# An antibody interface on a Rogunavirus minor capsid protein

The target was a minor capsid protein from Rogunavirus, or possibly one domain of it, and the binder was an antibody Fv.

Target sequence: MITATCVMTNGSFTLLNEYEFKLDPINDQVEIVSDDGFAWKLHNEFDGYYGCNDAKGKHVSFLVYE

Starting antibody: VH: QVQLVQSGAEVKKPGASVKVSCKASGYTFKTNLIGWFRQAPGQGLEWIGDIITSSGAANYNEIFKGKATMTADTSTNTAYMELSSLRSEDTAVYYCSRFDLEPGFAYWGQGTLVTVSS VL: DIQMTQRPDSLSASVGDRVTMSCKSSQSLYNSKKKKNLLTWYQQKPGQPPKLLIYWASTRASGVPDRFSGSGSGTDFTFTISSLQPEDIATYYCQNAKDEPATFGQGTKVEIK

Structure prediction before any mutation:
Amino acid sequence: MITATCVMTNGSFTLLNEYEFKLDPINDQVEIVSDDGFAWKLHNEFDGYYGCNDAKGKHVSFLVYE
Amino acid sequence: QVQLVQSGAEVKKPGASVKVSCKASGYTFKTNLIGWFRQAPGQGLEWIGDIITSSGAANYNEIFKGKATMTADTSTNTAYMELSSLRSEDTAVYYCSRFDLEPGFAYWGQGTLVTVSS
Amino acid sequence: DIQMTQRPDSLSASVGDRVTMSCKSSQSLYNSKKKKNLLTWYQQKPGQPPKLLIYWASTRASGVPDRFSGSGSGTDFTFTISSLQPEDIATYYCQNAKDEPATFGQGTKVEIK
Repeated sequence: MITATCVMTNGSFTLLNEYEFKLDPINDQVEIVSDDGFAWKLHNEFDGYYGCNDAKGKHVSFLVYE
Repeated sequence: QVQLVQSGAEVKKPGASVKVSCKASGYTFKTNLIGWFRQAPGQGLEWIGDIITSSGAANYNEIFKGKATMTADTSTNTAYMELSSLRSEDTAVYYCSRFDLEPGFAYWGQGTLVTVSS
Repeated sequence: DIQMTQRPDSLSASVGDRVTMSCKSSQSLYNSKKKKNLLTWYQQKPGQPPKLLIYWASTRASGVPDRFSGSGSGTDFTFTISSLQPEDIATYYCQNAKDEPATFGQGTKVEIK
């Protein structure tokens, strides 16, 4: 299981907390679960960053170390 | 060693725009997250926002939305911050800093003085 | 937003004195997963960028002299210079590193008597 650290938040994730990535092999996607239990789909942002925009345009981003 | 070099001082009139650059270099490079900060004369620091230079992904302090625009050029490892519709209260030293998970914002550019006067 | 308040705004002390200053946050900076208070202390001299001295409230950054220390938890933090030196004349800032936006105290200016 791969873990990632939140480095940008919209409030659904706690800054600097570690989260587990869940690979979805059927859809070839990366999932993460927010603090309130919702699944989020993330895009590769290169150099170990994964993230997406929320509906309000706020960005969430996570850094995978090794 | 990590080094951040910013563009030189600027003098602007109200209503103009300015674009400040921040070029990162170094022997060890763990993250590509650059924070932008400002410091008005005799005042403390304000966070403008963060940008991930590899993707251009950015978050802004709400008070700077519409005023500041951060971009990055991955081929030159350079971050940019543009300020629009300048007013006299935008006069400040603007800093870039590289974020690392430990210890945080430890590497800072030398600062860029932007002076807005009529 | 987490507001950061420092006290005092300025102080004067003699070389060799123990100097303390406080930083209060409007919300707890404790991160339970990391078991750390996410507060950073900076030193800034005129014409220079900030220099990170202390992170996680009490951890000294690499190369920082041991006369500089930080303590506290939750919402109440203290920064101490155990024996003030002439080169420690600066303004010191605390920063919330727990949440966005990153916010700073207004600074404590340290001068020599």

The site combined strand residues, including V7, M8, L16 to E18, E45, Y49 and H59, with loop residues such as T9 and D47. Binder residues carry HC or LC for heavy or light chain, unprefixed residues are the target's, and numbering is sequential along each chain.

Every structure and outcome here came from computation, with nothing measured in an assay. Each variant was built on, and compared with, the best design so far, called the baseline.

## Around V7, L16 and N17

LC N31D replaced a CDR-L1 asparagine that hydrogen-bonded to N17. Under this variant, the predicted interaction was strongly disfavoured, and no reliable bound structure emerged. Aspartate keeps asparagine's shape but cannot donate a hydrogen bond, and its charge may have been unwelcome near the acidic E18.

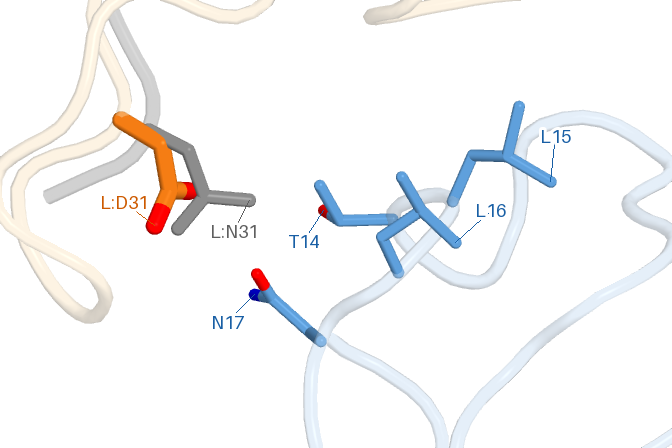
LC N31D laid onto the baseline pose near L16 and N17, with the old side chain gray, the new one orange and target residues blue. Throughout, dashed lines are the polar contacts of just the one model drawn; some don't hold up in repeat predictions, and the text doesn't count them.

HC L33R/LC A97P changed a leucine resting on V7 and an alanine grazing L15 and L16. With both introduced, predicted binding stayed about the same, and neither was kept. The arginine hydrogen-bonded to the V7 backbone, while the proline skimmed L15. HC P103 and LC W56 took up contact with L16 as HC F99 lost it, and hydrogen bonds to the E45 and T9 backbones disappeared. Gains and losses may have cancelled.

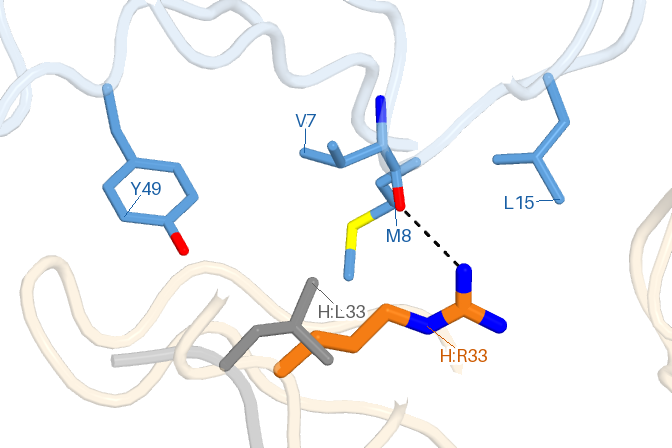
HC L33R beside V7, M8 and Y49.

HC F99L shrank the CDR-H3 phenylalanine that lay against L16. In the predictions, it appeared to compromise binding. The leucine made no consistent target contact, which suggested that it lacked the ring's reach.

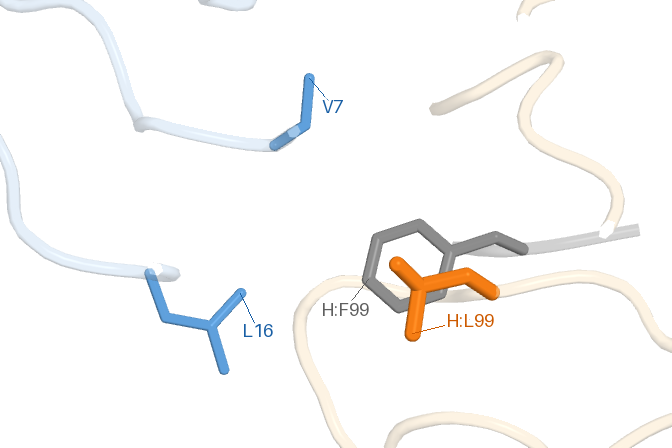
HC F99L beside V7 and L16.

LC K33Q replaced a lysine that touched N17 and hydrogen-bonded to the E18 backbone. This sequence was predicted to bind more tightly and became the baseline. Glutamine kept both interactions and also settled against E18. A neutral amide apparently fitted here better than a long, flexible cation, despite the neighbouring acid.

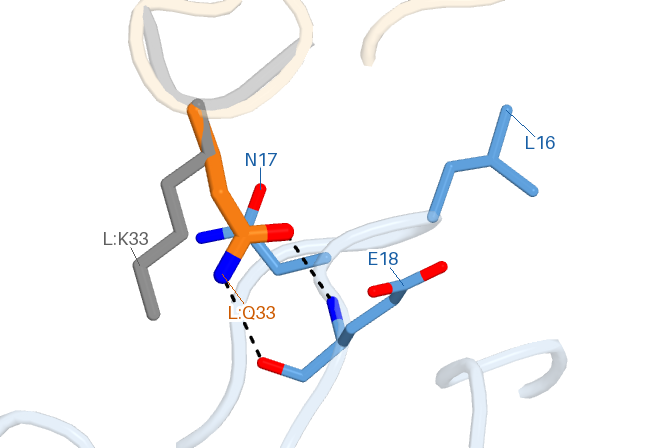
LC K33Q beside L16, N17 and E18.

## The acidic edge at E45 and D47

HC N32Q/HC S54D/LC Q33L altered three polar contacts. HC N32 had hydrogen-bonded to D47 and, through backbone, to Y49. HC S54 had bonded to the E45 backbone and touched D47, while LC Q33 held N17 and E18.

The combination was expected to weaken binding severely. HC Q32 only brushed Y49, LC L33 kept just N17, and HC D54 met F46 while placing its negative charge near D47. Repulsion and lost hydrogen bonds were both plausible causes, and new bonds from HC T31 to D47 did not make up the difference.

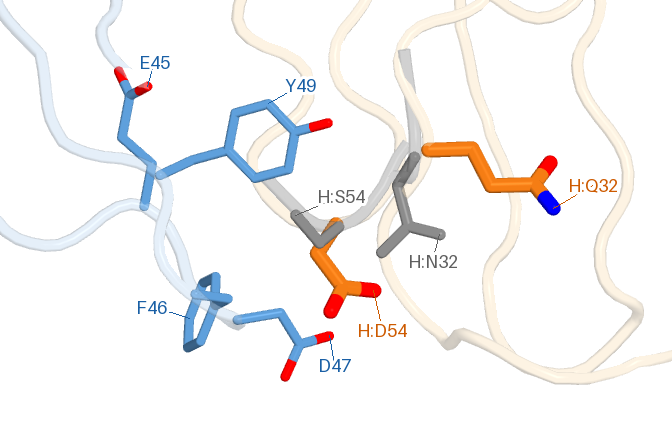
HC S54D and HC N32Q beside E45, F46, D47 and Y49.

HC S55K/LC D99R replaced a serine against E45 and an aspartate at the fringe of T9 and L15. Under this pair, the modelled interaction was heavily disfavoured. Lysine near glutamate looks attractive on paper, but the complex could not be placed with confidence, leaving no contacts to show which replacement was responsible.

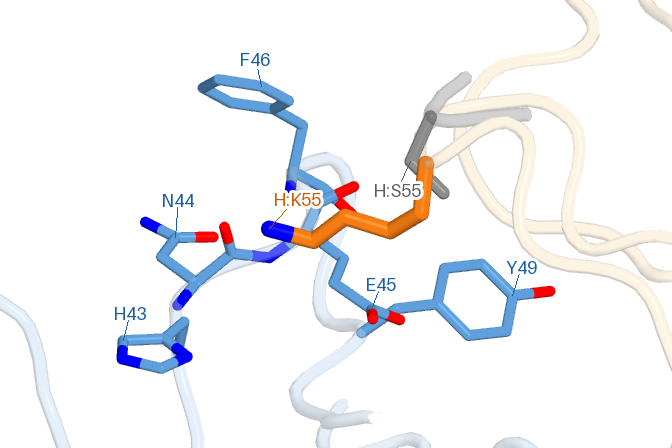
HC S55K laid onto the baseline pose near N44, E45 and F46.

## The surfaces of M8, L16 and H59

HC I52L/LC Q33N/LC L38F changed an isoleucine on M8 and Y49, the glutamine on N17 and E18, and a leucine on L16. When these were introduced, predicted binding weakened sharply. All three new residues kept their partners, but HC S54 and HC S55 lost hold of E45, and HC S54 shifted from D47 to F46. That disturbance of CDR-H2 may have been the cost.

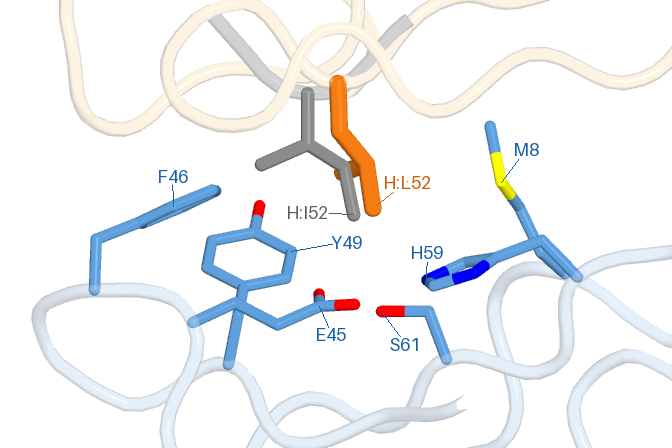
HC I52L beside M8, E45 and Y49.

LC L38F then came alone, enlarging the leucine that touched L16. Computationally it appeared neutral, and it was not retained. The ring still lay on L16, and LC K34 gained contact with E18. The position seemed to accept either hydrophobic side chain, so this replacement alone was unlikely to explain the previous loss.

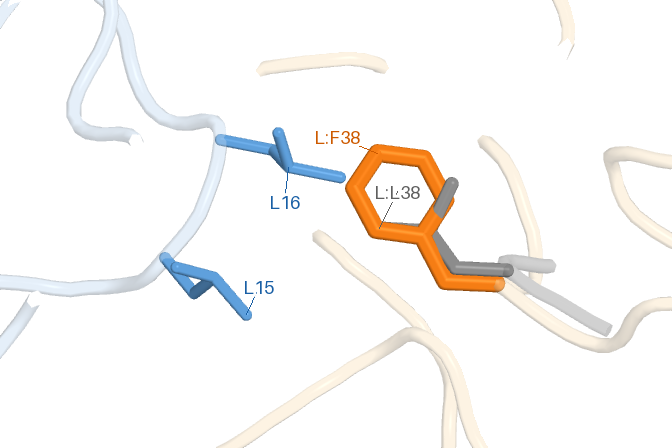
LC L38F beside L15 and L16.

HC A57K/LC Q33N lengthened an alanine on H59 and shortened the glutamine on N17 and E18. The resulting sequence was predicted to bind far more loosely. The lysine touched H59 and reached E45, but without a salt bridge. The asparagine kept the E18 backbone bond while losing its packing against that residue, and LC E100 lost a hydrogen bond to the T9 backbone. Either replacement could have loosened the fit.

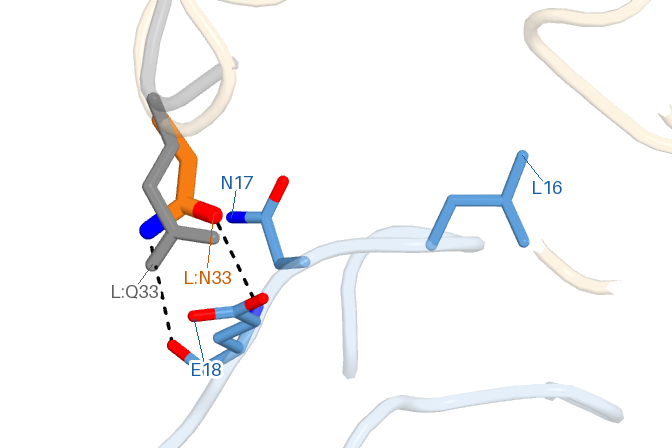
LC Q33N beside L16, N17 and E18.

HC L101M/LC D99Q replaced a leucine on T5 and L63 and the aspartate lying loosely by T9 and L15. The pair was expected to weaken binding. Methionine added V7 to its partners, but the glutamine only grazed L15, and neighbouring LC E100 let go of T9 entirely. Losing that loop contact may have outweighed the extra hydrophobic packing.

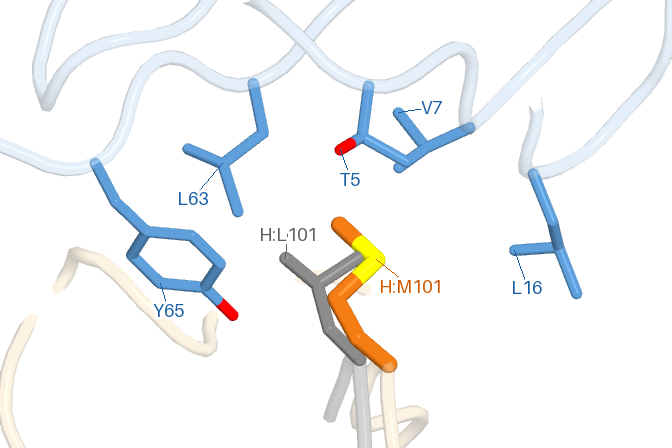
HC L101M beside T5, V7 and L63.

HC A57S/LC Q33N revisited the alanine on H59 and the glutamine on N17 and E18. Under this variant, the computed interaction was disfavoured. Serine kept H59 and hydrogen-bonded to E45, and HC T31 gained a bond to Y49, yet the asparagine again lost packing against E18. Its shorter reach was a reasonable suspect, although LC Q33N was never tried alone.

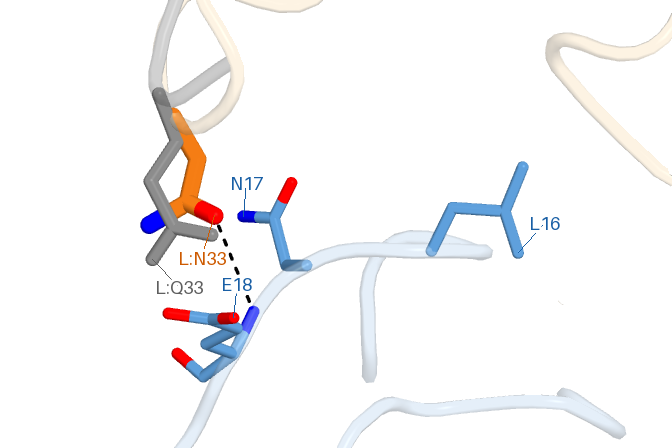
LC Q33N, paired here with HC A57S, beside N17 and E18.

## The patch formed by V7, M8 and Y49

HC D50L/HC I52L replaced an aspartate just within reach of V7 and M8 and the isoleucine on M8 and Y49. With the pair introduced, predicted binding improved, and both joined the baseline.

HC L50 still made only glancing contact, HC L52 now lay on E45 and Y49, and HC L33 gained Y49. Contacts from HC L101 to L63 and LC L38 to L16 faded. Removing a charge beside a hydrophobic patch may have made it easier to bury, though the two replacements could not be credited separately.

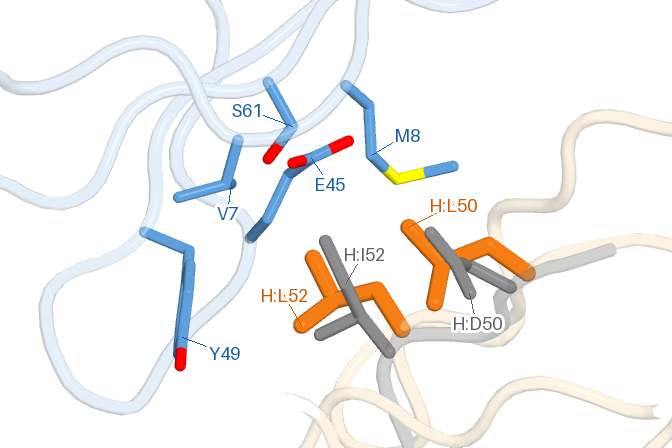
HC I52L and HC D50L beside V7, M8, E45 and Y49.

HC L33I rearranged the leucine that now spanned V7, M8 and Y49. In the model, this appeared to compromise binding. Isoleucine retained only V7. Branching closer to the backbone probably kept it from covering the patch, even though its size and hydrophobicity were similar.

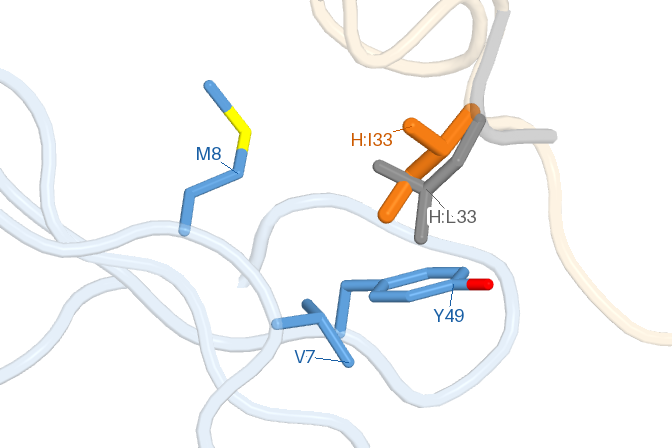
HC L33I beside V7, M8 and Y49.

## The L16 strand and the E45 edge

LC N31H/LC Q33N/LC K34Y rebuilt CDR-L1. LC N31 had bonded to N17, LC Q33 had held N17 and E18, and LC K34 had touched L16 and bonded to its backbone.

This sequence was predicted to bind much more loosely. Histidine kept a bond to N17, touched L16 and added a bond to the L15 backbone. However, the asparagine lost E18, the tyrosine touched L16 without the backbone bond, and HC F99 lost L16. The larger rings may have disrupted the fit along this strand.

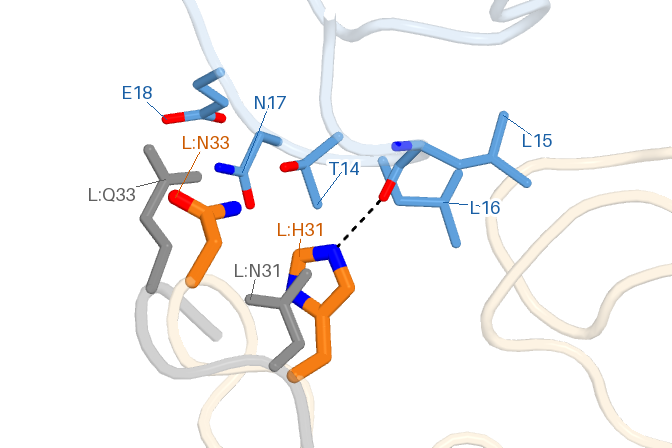
LC N31H and LC Q33N beside L15, L16, N17 and E18.

HC S55R replaced the serine against E45. It was expected to weaken binding. Arginine still touched E45 but formed no salt bridge, so it plausibly added bulk without an electrostatic reward. This was consistent with the earlier lysine variant.

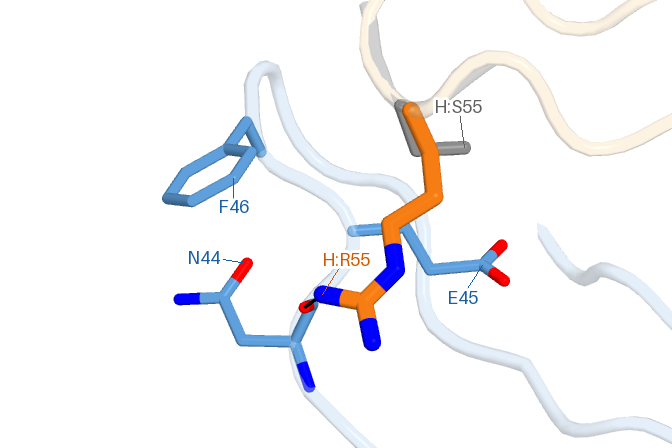
HC S55R beside N44, E45 and F46.

HC L101R/LC N31W changed the leucine on T5 and the asparagine bonded to N17. Under these replacements, the predicted interaction was strongly disfavoured, with no dependable binding pose. A charge near hydrophobic residues or a bulky ring at a compact polar contact could each have been to blame.

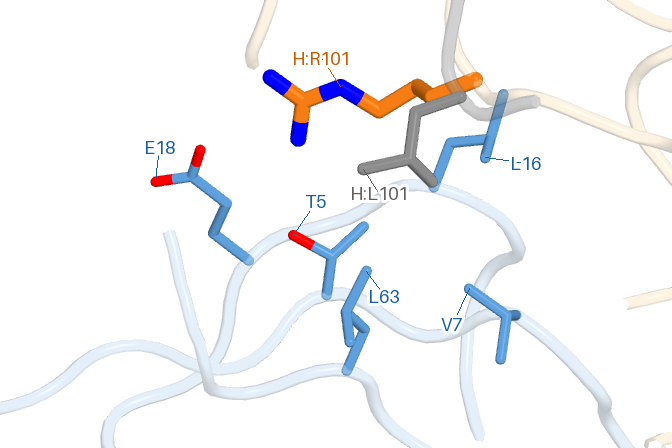
HC L101R laid onto the baseline pose near T5, V7 and L63.

## The CDR3 loops, L16 and T9

HC P103T/LC L38F/LC A102P changed two CDR3 residues with no consistent target contact, along with the leucine that now only skimmed L16. Once these were introduced, predicted binding improved, and all three entered the baseline.

The phenylalanine restored packing on L16, while the threonine and proline stayed clear of the target. HC L33 lost Y49 and HC L101 lost T5. Since LC L38F had been neutral on an earlier baseline, the contacts did not fully explain the gain. The ring may have mattered more here, or moving prolines may have reshaped the loops.

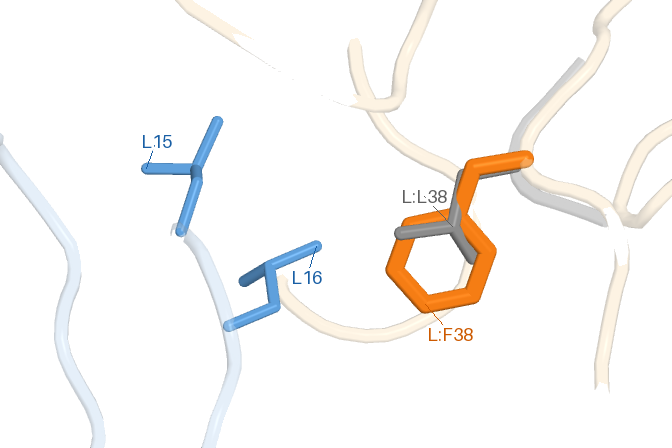
LC L38F, within the triple replacement, beside L15 and L16.

HC N59T/LC A97E/LC D99L replaced an asparagine that touched M8 and H59 and bonded to the T9 and H59 backbones, plus two residues at the margin of L15, one also near T9. In the predictions, the set appeared to compromise binding badly.

Threonine kept only M8, and neither new LC residue held the target. LC E100 gained a salt bridge with K58 but lost its T9 backbone bond. Losing those backbone hydrogen bonds was a likely cause.

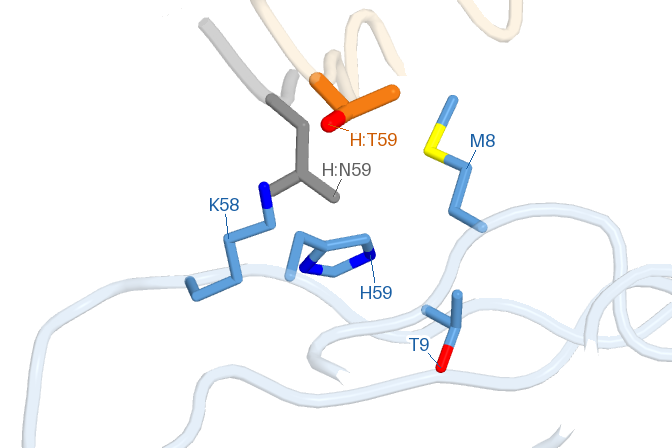
HC N59T beside M8, T9, K58 and H59.

## What this target wants from a binder

The best design carried HC D50L/I52L/P103T and LC K33Q/L38F/A102P. It was predicted to bind far better than the start, with a confidently modelled interface.

Final antibody: VH: QVQLVQSGAEVKKPGASVKVSCKASGYTFKTNLIGWFRQAPGQGLEWIGLILTSSGAANYNEIFKGKATMTADTSTNTAYMELSSLRSEDTAVYYCSRFDLETGFAYWGQGTLVTVSS VL: DIQMTQRPDSLSASVGDRVTMSCKSSQSLYNSQKKKNFLTWYQQKPGQPPKLLIYWASTRASGVPDRFSGSGSGTDFTFTISSLQPEDIATYYCQNAKDEPPTFGQGTKVEIK

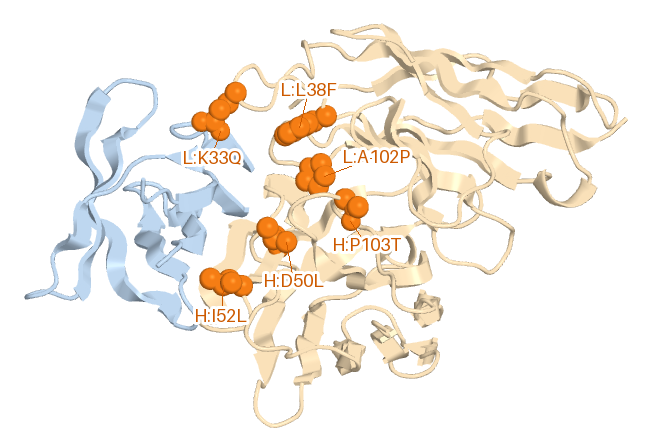
The whole final complex, with the target pale blue, the binder pale orange and side chains that differ from the start as orange spheres.

The predictions favoured hydrophobic cover for the target's hydrophobic strand residues: HC L33 on V7 and M8, HC L52 on Y49 with HC L50 nearby, and the rings of HC F99 and LC F38 on L16. Shape mattered, since isoleucine at HC 33 and leucine at HC 99 both lost contact.

Polar contacts favoured neutral side chains, often bonded to the target's backbone: LC N31 at N17, LC Q33 at E18, HC S54 at E45, and HC N59 at T9 and H59. Small residues suited HC 55 and HC 57. The charged partners in the final interface were LC K34, in a salt bridge with E18, and LC E100, bonded to the T9 backbone.

The predictions argued most directly against an acid at LC 31 and an arginine at HC 55. Evidence from combined replacements also cautioned against an acid beside D47, lysines aimed at E45, bulky rings at LC 31, shortening LC Q33, and changing HC N59 or LC D99. On this surface, extra contacts and opposite charges alone did not assure better predicted binding.